The starting design is a helical minibinder of 78 residues, set against a glycerophosphodiester phosphodiesterase from Bacillaceae.

Target sequence: MIIRPKIFAHRGASRYAPENTFPAFELAYELGADGIELDVQLSKDQIPVIIHDENLRRTTNGSGFVQDYTFEELSQFDAGSWFSKHYQSTKIPSLEQFLRWVEPKNLIVNIELKTNVLEYQGIEEIIDGLINQFNLSDRTIVSSFNDATIRNLRNINEDLTLAWLTKKRWRDITQLLKDIGANDIHIKSTLLPSGMRKSIQEHEIPFRVYTVNRPITMRKCWQLGADGIVTDVPDIAKKTLQ

Starting binder sequence: MSEEALEELLRIIKSAGEISPEEYIDLLEEFAKKYGLFEDDEEMESFREMMMEAAKEDPEEALELYAEIIFDLLFENE

Structure prediction before any mutation:
């Protein structure tokens, strides 16, 4: 009997509410997600904020780079109207606001650090500090596409669960994960049949699959023993994986 | 990425529903082989096996998934 994958709501229940905002997080919780995946950038004044793109244009009424605004300035943008008028005046959350919200809830947290395009000096220590402040270390996974970020986090915290994100196939993935200090790996769903995925499974490395919105792929992830899936549709995932 | 490869792939994808599912799968796999998208024959068989299993549940969605996989492999290093 294979244990079903945990259901991580990708930027919240992002098919139904604006990504990386409290409406999407609240809905993910209501829909029965096991966890929430979210993206973190750093403001001008070093406040971790929850937003996927380095530029404000796609998911807000603003423009320019997140790093060029203070959190107070970022809080003035509308992060919901791009999705629909129903969500007008939705705000860009801070990570601290999210962690305070999630702390009393039975949810796993997956924080993706967005460090490949812009270098955010000190982000690893800031994130580790916030996770510890809320006593969330034992139910938080920190992931990044940037192996340097993973190395830095491991140097700071020997116990935190770290996952390396990748969208391509790598030779000798086991050694690579060991070298950077990652516990787990997050792979793109299209790589499920790959030799790399088979190697991950053979070596019993926990893996999660993103972004999985098709029921056939959800069931395949279950069959292959994925620890989790990252999905825009936690309601469909809940139904499919029961 | 070669603009020619992208145009060829898009033409194959556009033919979905105009040719048999078997012909469609063959075209996608010939494309993948032409551009070296699979590491070896064993990996290609693994991708085919996953698609065939998915097709038992939902044939149309399995074909869409296979095309998506081929597209992603073409852009893997870009």
């Amino acid at each position: 009997m294979i244990i079903r994958p945990k259901i991580f709501a990708h930027r919240g229940a992002s098919r139904y509410a604006p990504e990386n905002t409290f409406p999407a997080f609240e809905l993910a919780y209501e829909l029965g997600a096991d966890g929430i995946e979210l993206d973190v950038q750093l403001s001008k004044d070093q406040i971790p904020v929850i937003i996927h793109d380095e530029n404000l244009r796609r998911t807000t009424n603003g423009s320019g780079f997140v790093q060029d605004y203070t959190f107070e300035e970022l809080s003035q943008f509308d992060a919901g109207s791009w999705f629909s008028k129903h969500y007008q005046s939705t705000k860009i959350p801070s990570l601290e606001q999210f962690l305070r919200w999630v702390e009393p809830k039975n949810l796993i947290v997956n924080i993706e650090l967005k460090t490949n395009v812009l270098e955010y000096q000190g982000i690893e220590e800031i994130i580790d500090g916030l996770i510890n402040q809320f006593n969330l270390s034992d139910r938080t996974i920190v992931s990044s596409f940037n192996d340097a970020t993973i190395r830095n986090l491991r140097n700071i915290n020997e116990d935190l669960t770290l996952a390396w994100l990748t969208k391509k196939r790598w030779r000798d993935i086991t050694q690579l994960l060991k070298d950077i200090g990652a516990n787990d790996i997050h792979i793109k769903s299209t790589l499920l049949p790959s030799g790399m995925r088979k190697s991950i499974q053979e070596h019993e490395i926990p893996f999660r699959v993103y972004t999985v919105n098709r029921p056939i792929t959800m069931r395949k992830c279950w069959q292959l023993g994925a620890d989790g899936i990252v999905t825009d549709v936690p309601d469909i995932a809940k139904k499919t994986l029961q | 990425m070669s603009e020619e490869a992208l145009e060829e792939l898009l033409r194959i994808i556009k033919s979905a529903g105009e040719i048999s599912p078997e012909e469609y799968i063959d075209l996608l796999e010939e494309f993948a082989k032409k551009y070296g998208l699979f590491e070896d024959d064993e990996e290609m068989e693994s991708f085919r096996e996953m698609m065939m299993e998915a097709a038992k549940e939902d044939p149309e969605e399995a074909l869409e998934l296979y095309a998506e996989i081929i597209f992603d492999l073409l852009f893997e290093n870009e």

Every structure here is a prediction and every outcome is inferred from one, with nothing measured. Residues numbered up to 78 belong to the binder, and all higher numbers to the target.

The binder lays helices 3 and 4 across a patch rich in lysine and arginine. At one end, E43 and E76 form salt bridges with target R169, which also hydrogen-bonds to the backbone of L37. In the middle, S46, F47 and M50 cover the target stretch from L192 to S194, while I69 and D72 meet T190. Further acidic residues pair with target K188, R214, R219 and K220. Each candidate is compared with the parent, the best design up to that point.

## Candidate 1: E43D

What happens when E43, on helix 3, is shortened to aspartate? E43D ranks far worse, and the starting design remains the parent.

The glutamate forms a salt bridge with target R169, rests against S194 and hydrogen-bonds to the backbone of G195. With aspartate, the binder cannot be placed reliably, so there are no new contacts to inspect. The charge is unchanged, which suggests that side-chain length matters in fitting between these partners.

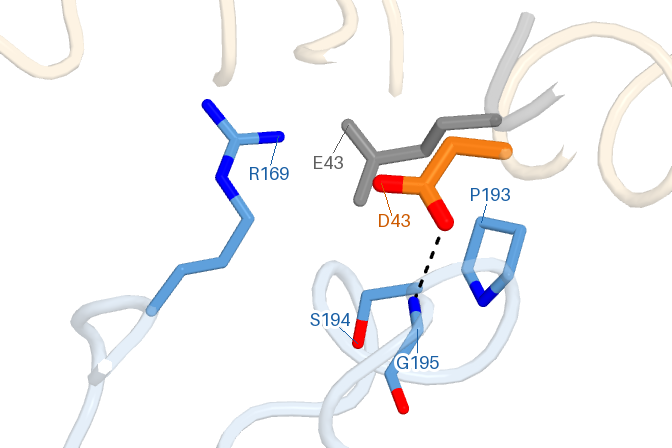
E43D near target R169, P193, S194 and G195, with the old side chain in gray, the new one in orange and target residues in blue. In every panel, a dashed line is a polar contact in that particular model; the text counts only contacts that most of the models share.

## Candidate 2: L73S

How does serine fare in place of L73 on helix 4? L73S is predicted to be strongly deleterious and is dropped.

The leucine only grazes target R169 and L191, yet the mutant has no trustworthy binding mode. Such faint contacts do not explain the result. A small polar residue with a weaker taste for helices may fail to support the binder's own structure here.

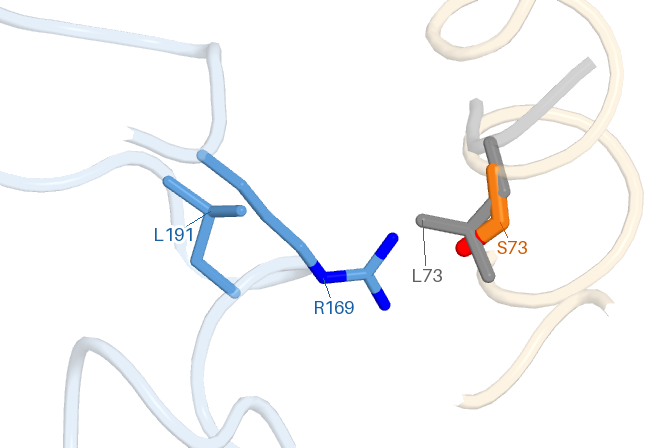
L73S shown with target R169 and L191.

## Candidate 3: L37E and E43N

What follows from a glutamate at loop position 37 together with an asparagine at 43? L37E with E43N is far inferior by the score, so the parent stays.

Both original residues engage target R169, L37 through its backbone and E43 through its charge. The mutant's placement is too uncertain to read. Asparagine is short and cannot form a salt bridge, which makes it a plausible cause, but the effect of L37E cannot be separated from it.

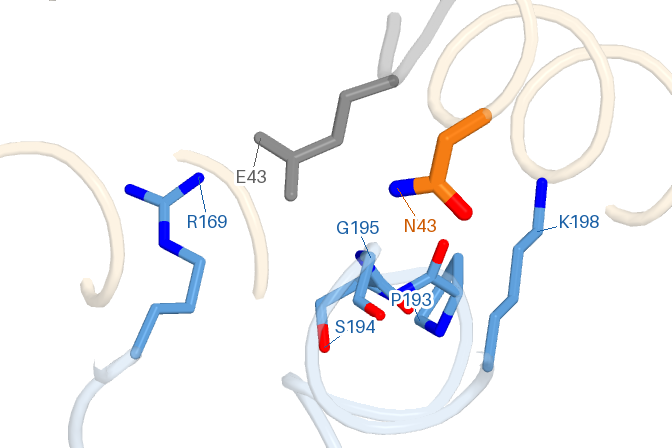
E43N, with the variant laid onto the earlier design's pose, beside target R169, P193, S194, G195 and K198.

## Candidate 4: K14A and E43D

What if E43D is accompanied by K14A on helix 1? The pair is computed to be highly unfavorable and is not kept.

K14 has no lasting contact with the target, while E43 ties R169 to the region of S194 and G195. Once again no dependable complex emerges. E43D does this alone, so it is enough to account for the outcome, and K14A offers no rescue.

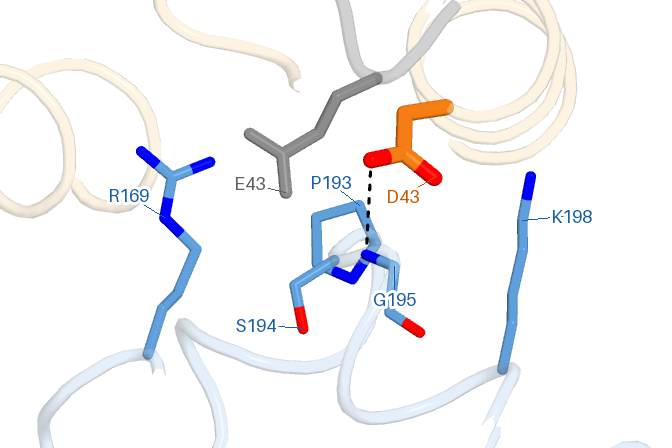
E43D among target R169, P193, S194, G195 and K198.

## Candidate 5: E57D

How does the same shortening play out at E57, further along helix 3? E57D ranks worse, leaving the parent unchanged.

The glutamate both lies against target I216 and forms a salt bridge with R219. Aspartate keeps the bridge but loses the contact with I216. The likely lesson is that the nonpolar stem of a glutamate can be useful in its own right, here by covering a hydrophobic side chain.

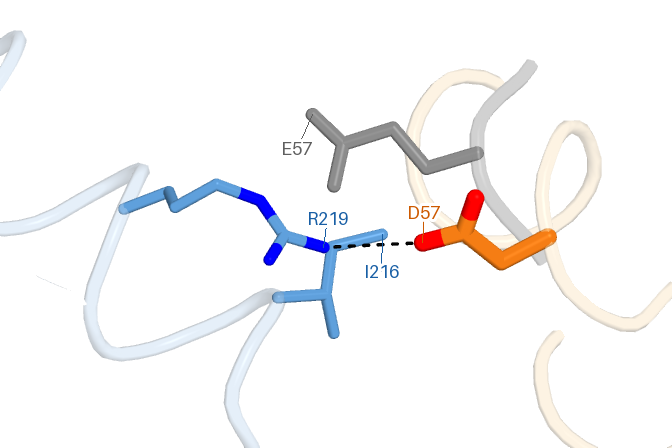
E57D with target I216 and R219.

## Candidate 6: F47Y and F71Y

What comes of adding a hydroxyl to the phenylalanines at 47 and 71? F47Y with F71Y is predicted to be beneficial, and this candidate becomes the parent.

On helix 3, Y47 keeps the ring's contact with target P193 and S194 and adds a hydrogen bond to the backbone of T190. Tyrosine suits such a spot, where a proline offers a nonpolar surface and a polar backbone lies within reach. Position 71, on helix 4, makes no steady contact either way. The new bond is a reasonable explanation, though neither mutation is tested alone.

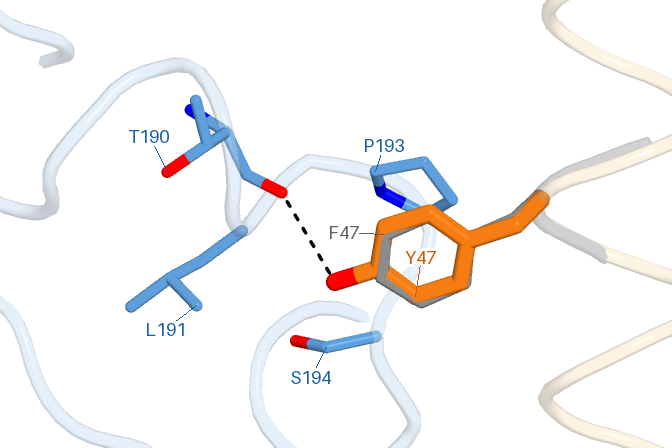
F47Y beside target T190, L191, P193 and S194.

## Candidate 7: I13V, E39L and M44R

How does the new parent respond to I13V on helix 1, E39L in a loop and M44R on helix 3? The combination is superior by the score, and all three mutations are carried forward.

In the parent, E39 only brushes target R169, whereas L39 settles against it. Arginine has a long hydrocarbon stem that a leucine can cover while E43 pairs with the charged tip. Positions 13 and 44 stay clear of the target before and after. L39 is the visible change at the interface, but the gain belongs to the set.

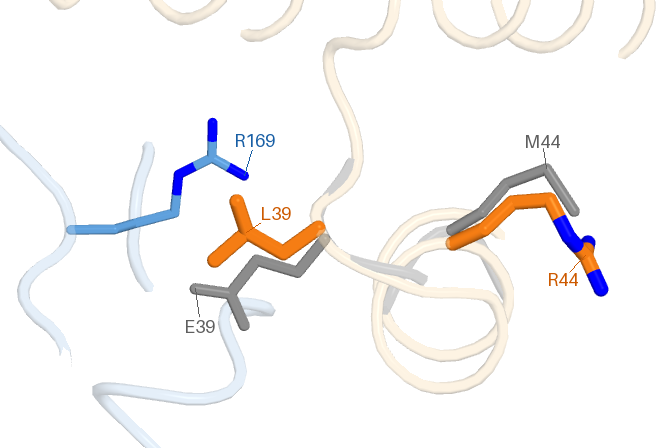
E39L and M44R shown with target R169.

## Candidate 8: S46A, E57D and E64K

What is the effect of S46A and E57D on helix 3, combined with E64K on helix 4? Together they rank far worse and are discarded.

S46 hydrogen-bonds to target K198 and the backbone of P193. Alanine can do neither and keeps only a faint contact with P193. D57 again holds R219 while letting go of I216. E64K replaces a salt bridge to R214 with a like charge that hardly reaches it. A new bridge from E42 to K198 does not make up the difference. E57D is costly alone, and the other two probably add to the loss in unknown shares.

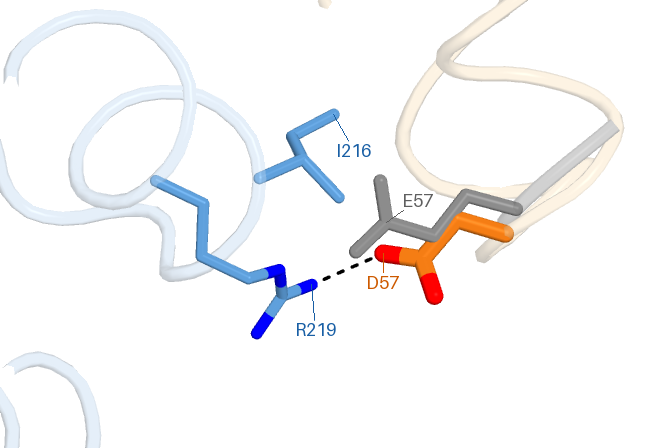
E57D next to target I216 and R219.

## Candidate 9: E43F

How does an aromatic ring do at position 43? E43F is computed to be very unfavorable, and the parent keeps its glutamate.

F43 lies against target R169, P193 and S194, but the salt bridge to R169 and the hydrogen bond to G195 are gone. Its neighbors are affected too: L37 and L39 lose R169, and Y47 loses S194. D40 picks up a bridge to R169 and A54 meets I216, without restoring the ranking. Bulk appears to be a poor substitute for a well-placed carboxylate here.

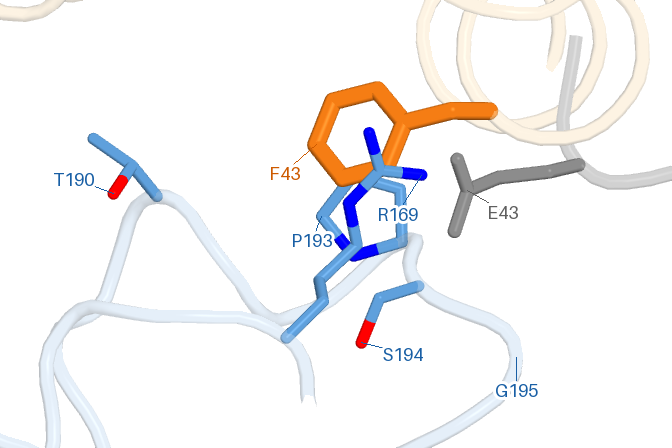
E43F with target R169, T190, P193, S194 and G195.

## Candidate 10: Y47I, E53Q and D72S

What results from Y47I and E53Q on helix 3, along with D72S on helix 4? The three are predicted to be severely deleterious, and none is retained.

In the parent, Y47 covers target P193 and S194 and bonds to the T190 backbone. E53 pairs with K220, and D72 pairs with K188 while hydrogen-bonding to T190. The mutant finds no convincing position on the target. Losing a ring and two negative charges probably weakens several anchors at once, though no single mutation can be blamed.

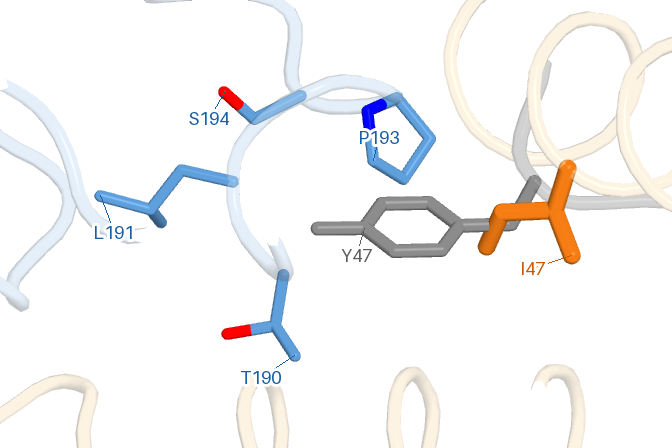
Y47I near target T190, L191, P193 and S194.

## Candidate 11: E43D, Y47F and L65F

What happens when E43D is joined by the reversion Y47F and by L65F on helix 4? This candidate is inferior by the score, so the parent stands.

This time D43 keeps both the salt bridge to target R169 and the hydrogen bond to G195, losing only S194. Aspartate can therefore reach these partners in some settings, and length is not the whole story. F47 still covers P193 and S194 and gains a backbone hydrogen bond with P193, but gives up the bond to T190. Residue 65 moves from I216 to S189 and T190. New contacts of L39 with R171, E68 with T190 and I69 with P193 suggest a shifted fit, whose cost cannot be assigned to one mutation.

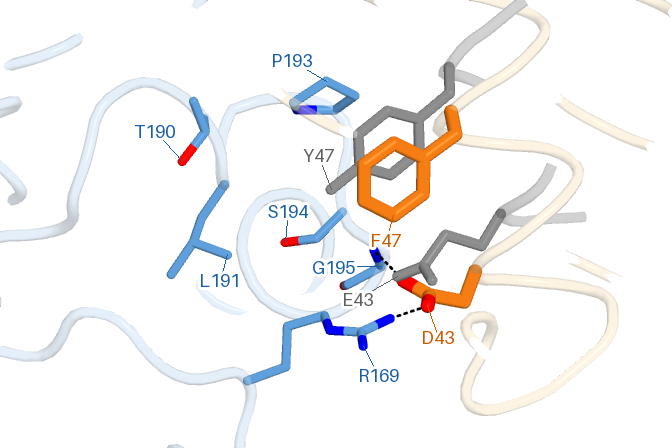
Y47F and E43D with target R169, T190, L191, P193, S194 and G195.

## Candidate 12: A54I

What does a larger hydrophobic residue do at position 54 on helix 3? A54I ranks better and becomes the parent.

Alanine scarcely reaches target I216, while isoleucine sits against it. The surroundings adjust: D58 and E60 gain salt bridges to R214, and E61 trades its own bridge there for a hydrogen bond to T217. Elsewhere, E43 loses contact with S194 and Y47 loses its bond to T190, so neither interaction is indispensable. This single mutation earns the credit, probably by filling space beside I216 and letting the nearby acids settle around R214.

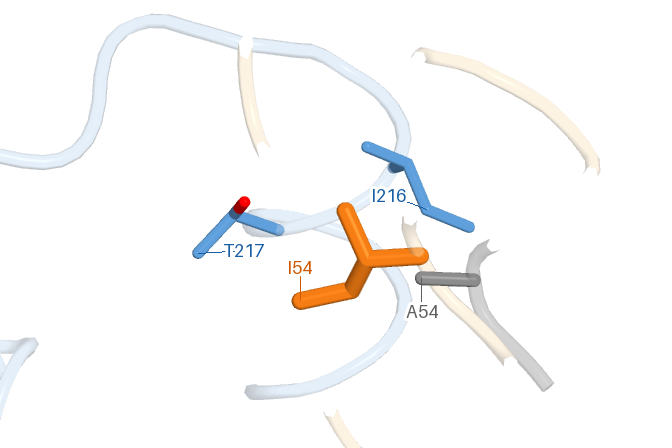
A54I beside target I216 and T217.

## Candidate 13: E3L and K14A

What changes when two charged residues on helix 1 become nonpolar? E3L with K14A is predicted to be neutral, and the parent is kept.

Neither position holds a contact with the target, before or after. The tolerance of K14A here also fits the view that E43D drives the loss in candidate 4.

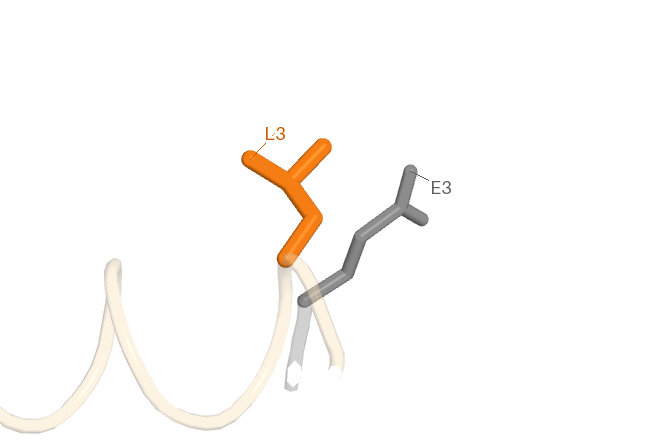
E3L, with no target residue close enough to be drawn.

## Candidate 14: R11E, E18K and L63M

How do the charge reversals R11E and E18K on helix 1 fare alongside L63M on helix 4? The candidate ranks about the same and does not replace the parent.

Old and new side chains alike stay off the target. The reversals also cancel in net charge, and methionine preserves the hydrophobic character of leucine, so the target likely sees much the same surface.

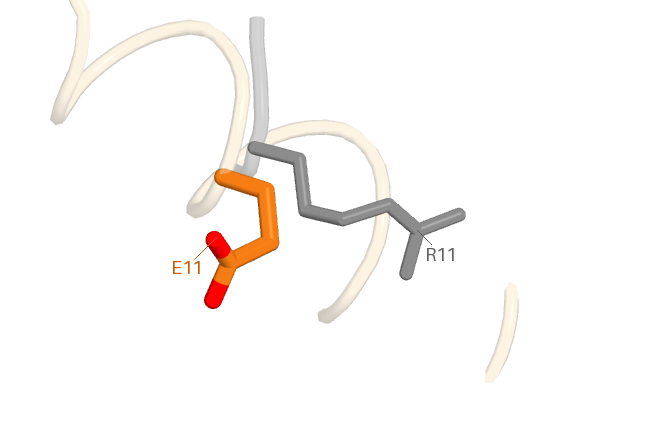
R11E, with no target residue near enough to show.

## Candidate 15: L10R and F31L

What is the outcome of L10R on helix 1 with F31L on helix 2? The pair is computed to be neither favorable nor unfavorable, and the parent is unchanged.

Neither site engages the target in either form. E61 gains a contact with target I216, but this small indirect adjustment leaves the ranking about where it was.

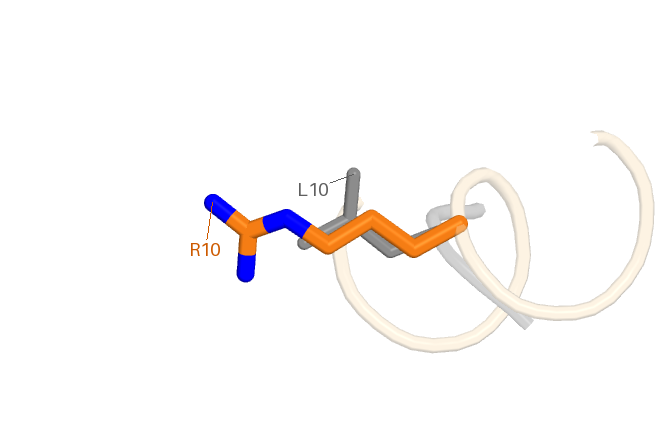
L10R, with no target residue within drawing range.

## The resulting design

The best design overall is candidate 12, which carries I13V, E39L, M44R, F47Y, A54I and F71Y. It ranks far better than the start, and its interface is predicted with confidence.

Final binder sequence: MSEEALEELLRIVKSAGEISPEEYIDLLEEFAKKYGLFLDDEERESYREMMMEIAKEDPEEALELYAEIIYDLLFENE

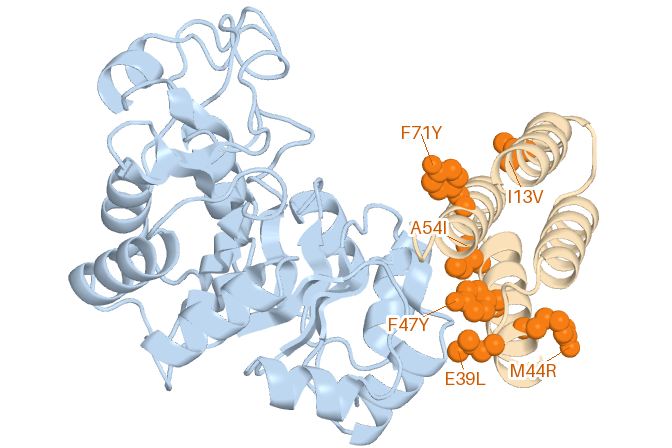
The whole final complex, with the target in pale blue, the binder in pale orange and side chains that differ from the start as orange spheres.

The predictions favor an acidic rim matched to the target's basic residues. Position 43 is the clearest case, where glutamate links R169 to the G195 backbone and every candidate that replaces it ranks lower. Glutamate is also preferred at 57, serving both R219 and I216. In the final model, E76 pairs with R169, E53 with K220, E68 and D72 with K188, and D58, E60 and E64 with R214, although these are not tested individually.

Within that rim, the predictions favor close hydrophobic cover, most directly isoleucine at 54 against target I216. The best design also has tyrosine at 47 and methionine at 50 over P193, leucine at 39 along R169, and L65 and I69 against T190. Serine at 46 supplies a hydrogen bond to the P193 backbone.

The predictions argue against shortening E43 or E57, putting a ring at 43, replacing L73 with serine, or stripping several polar anchors together. The mutations tried on helices 1 and 2 show no clear effect of their own, so the gains are best sought on and around the face formed by helices 3 and 4.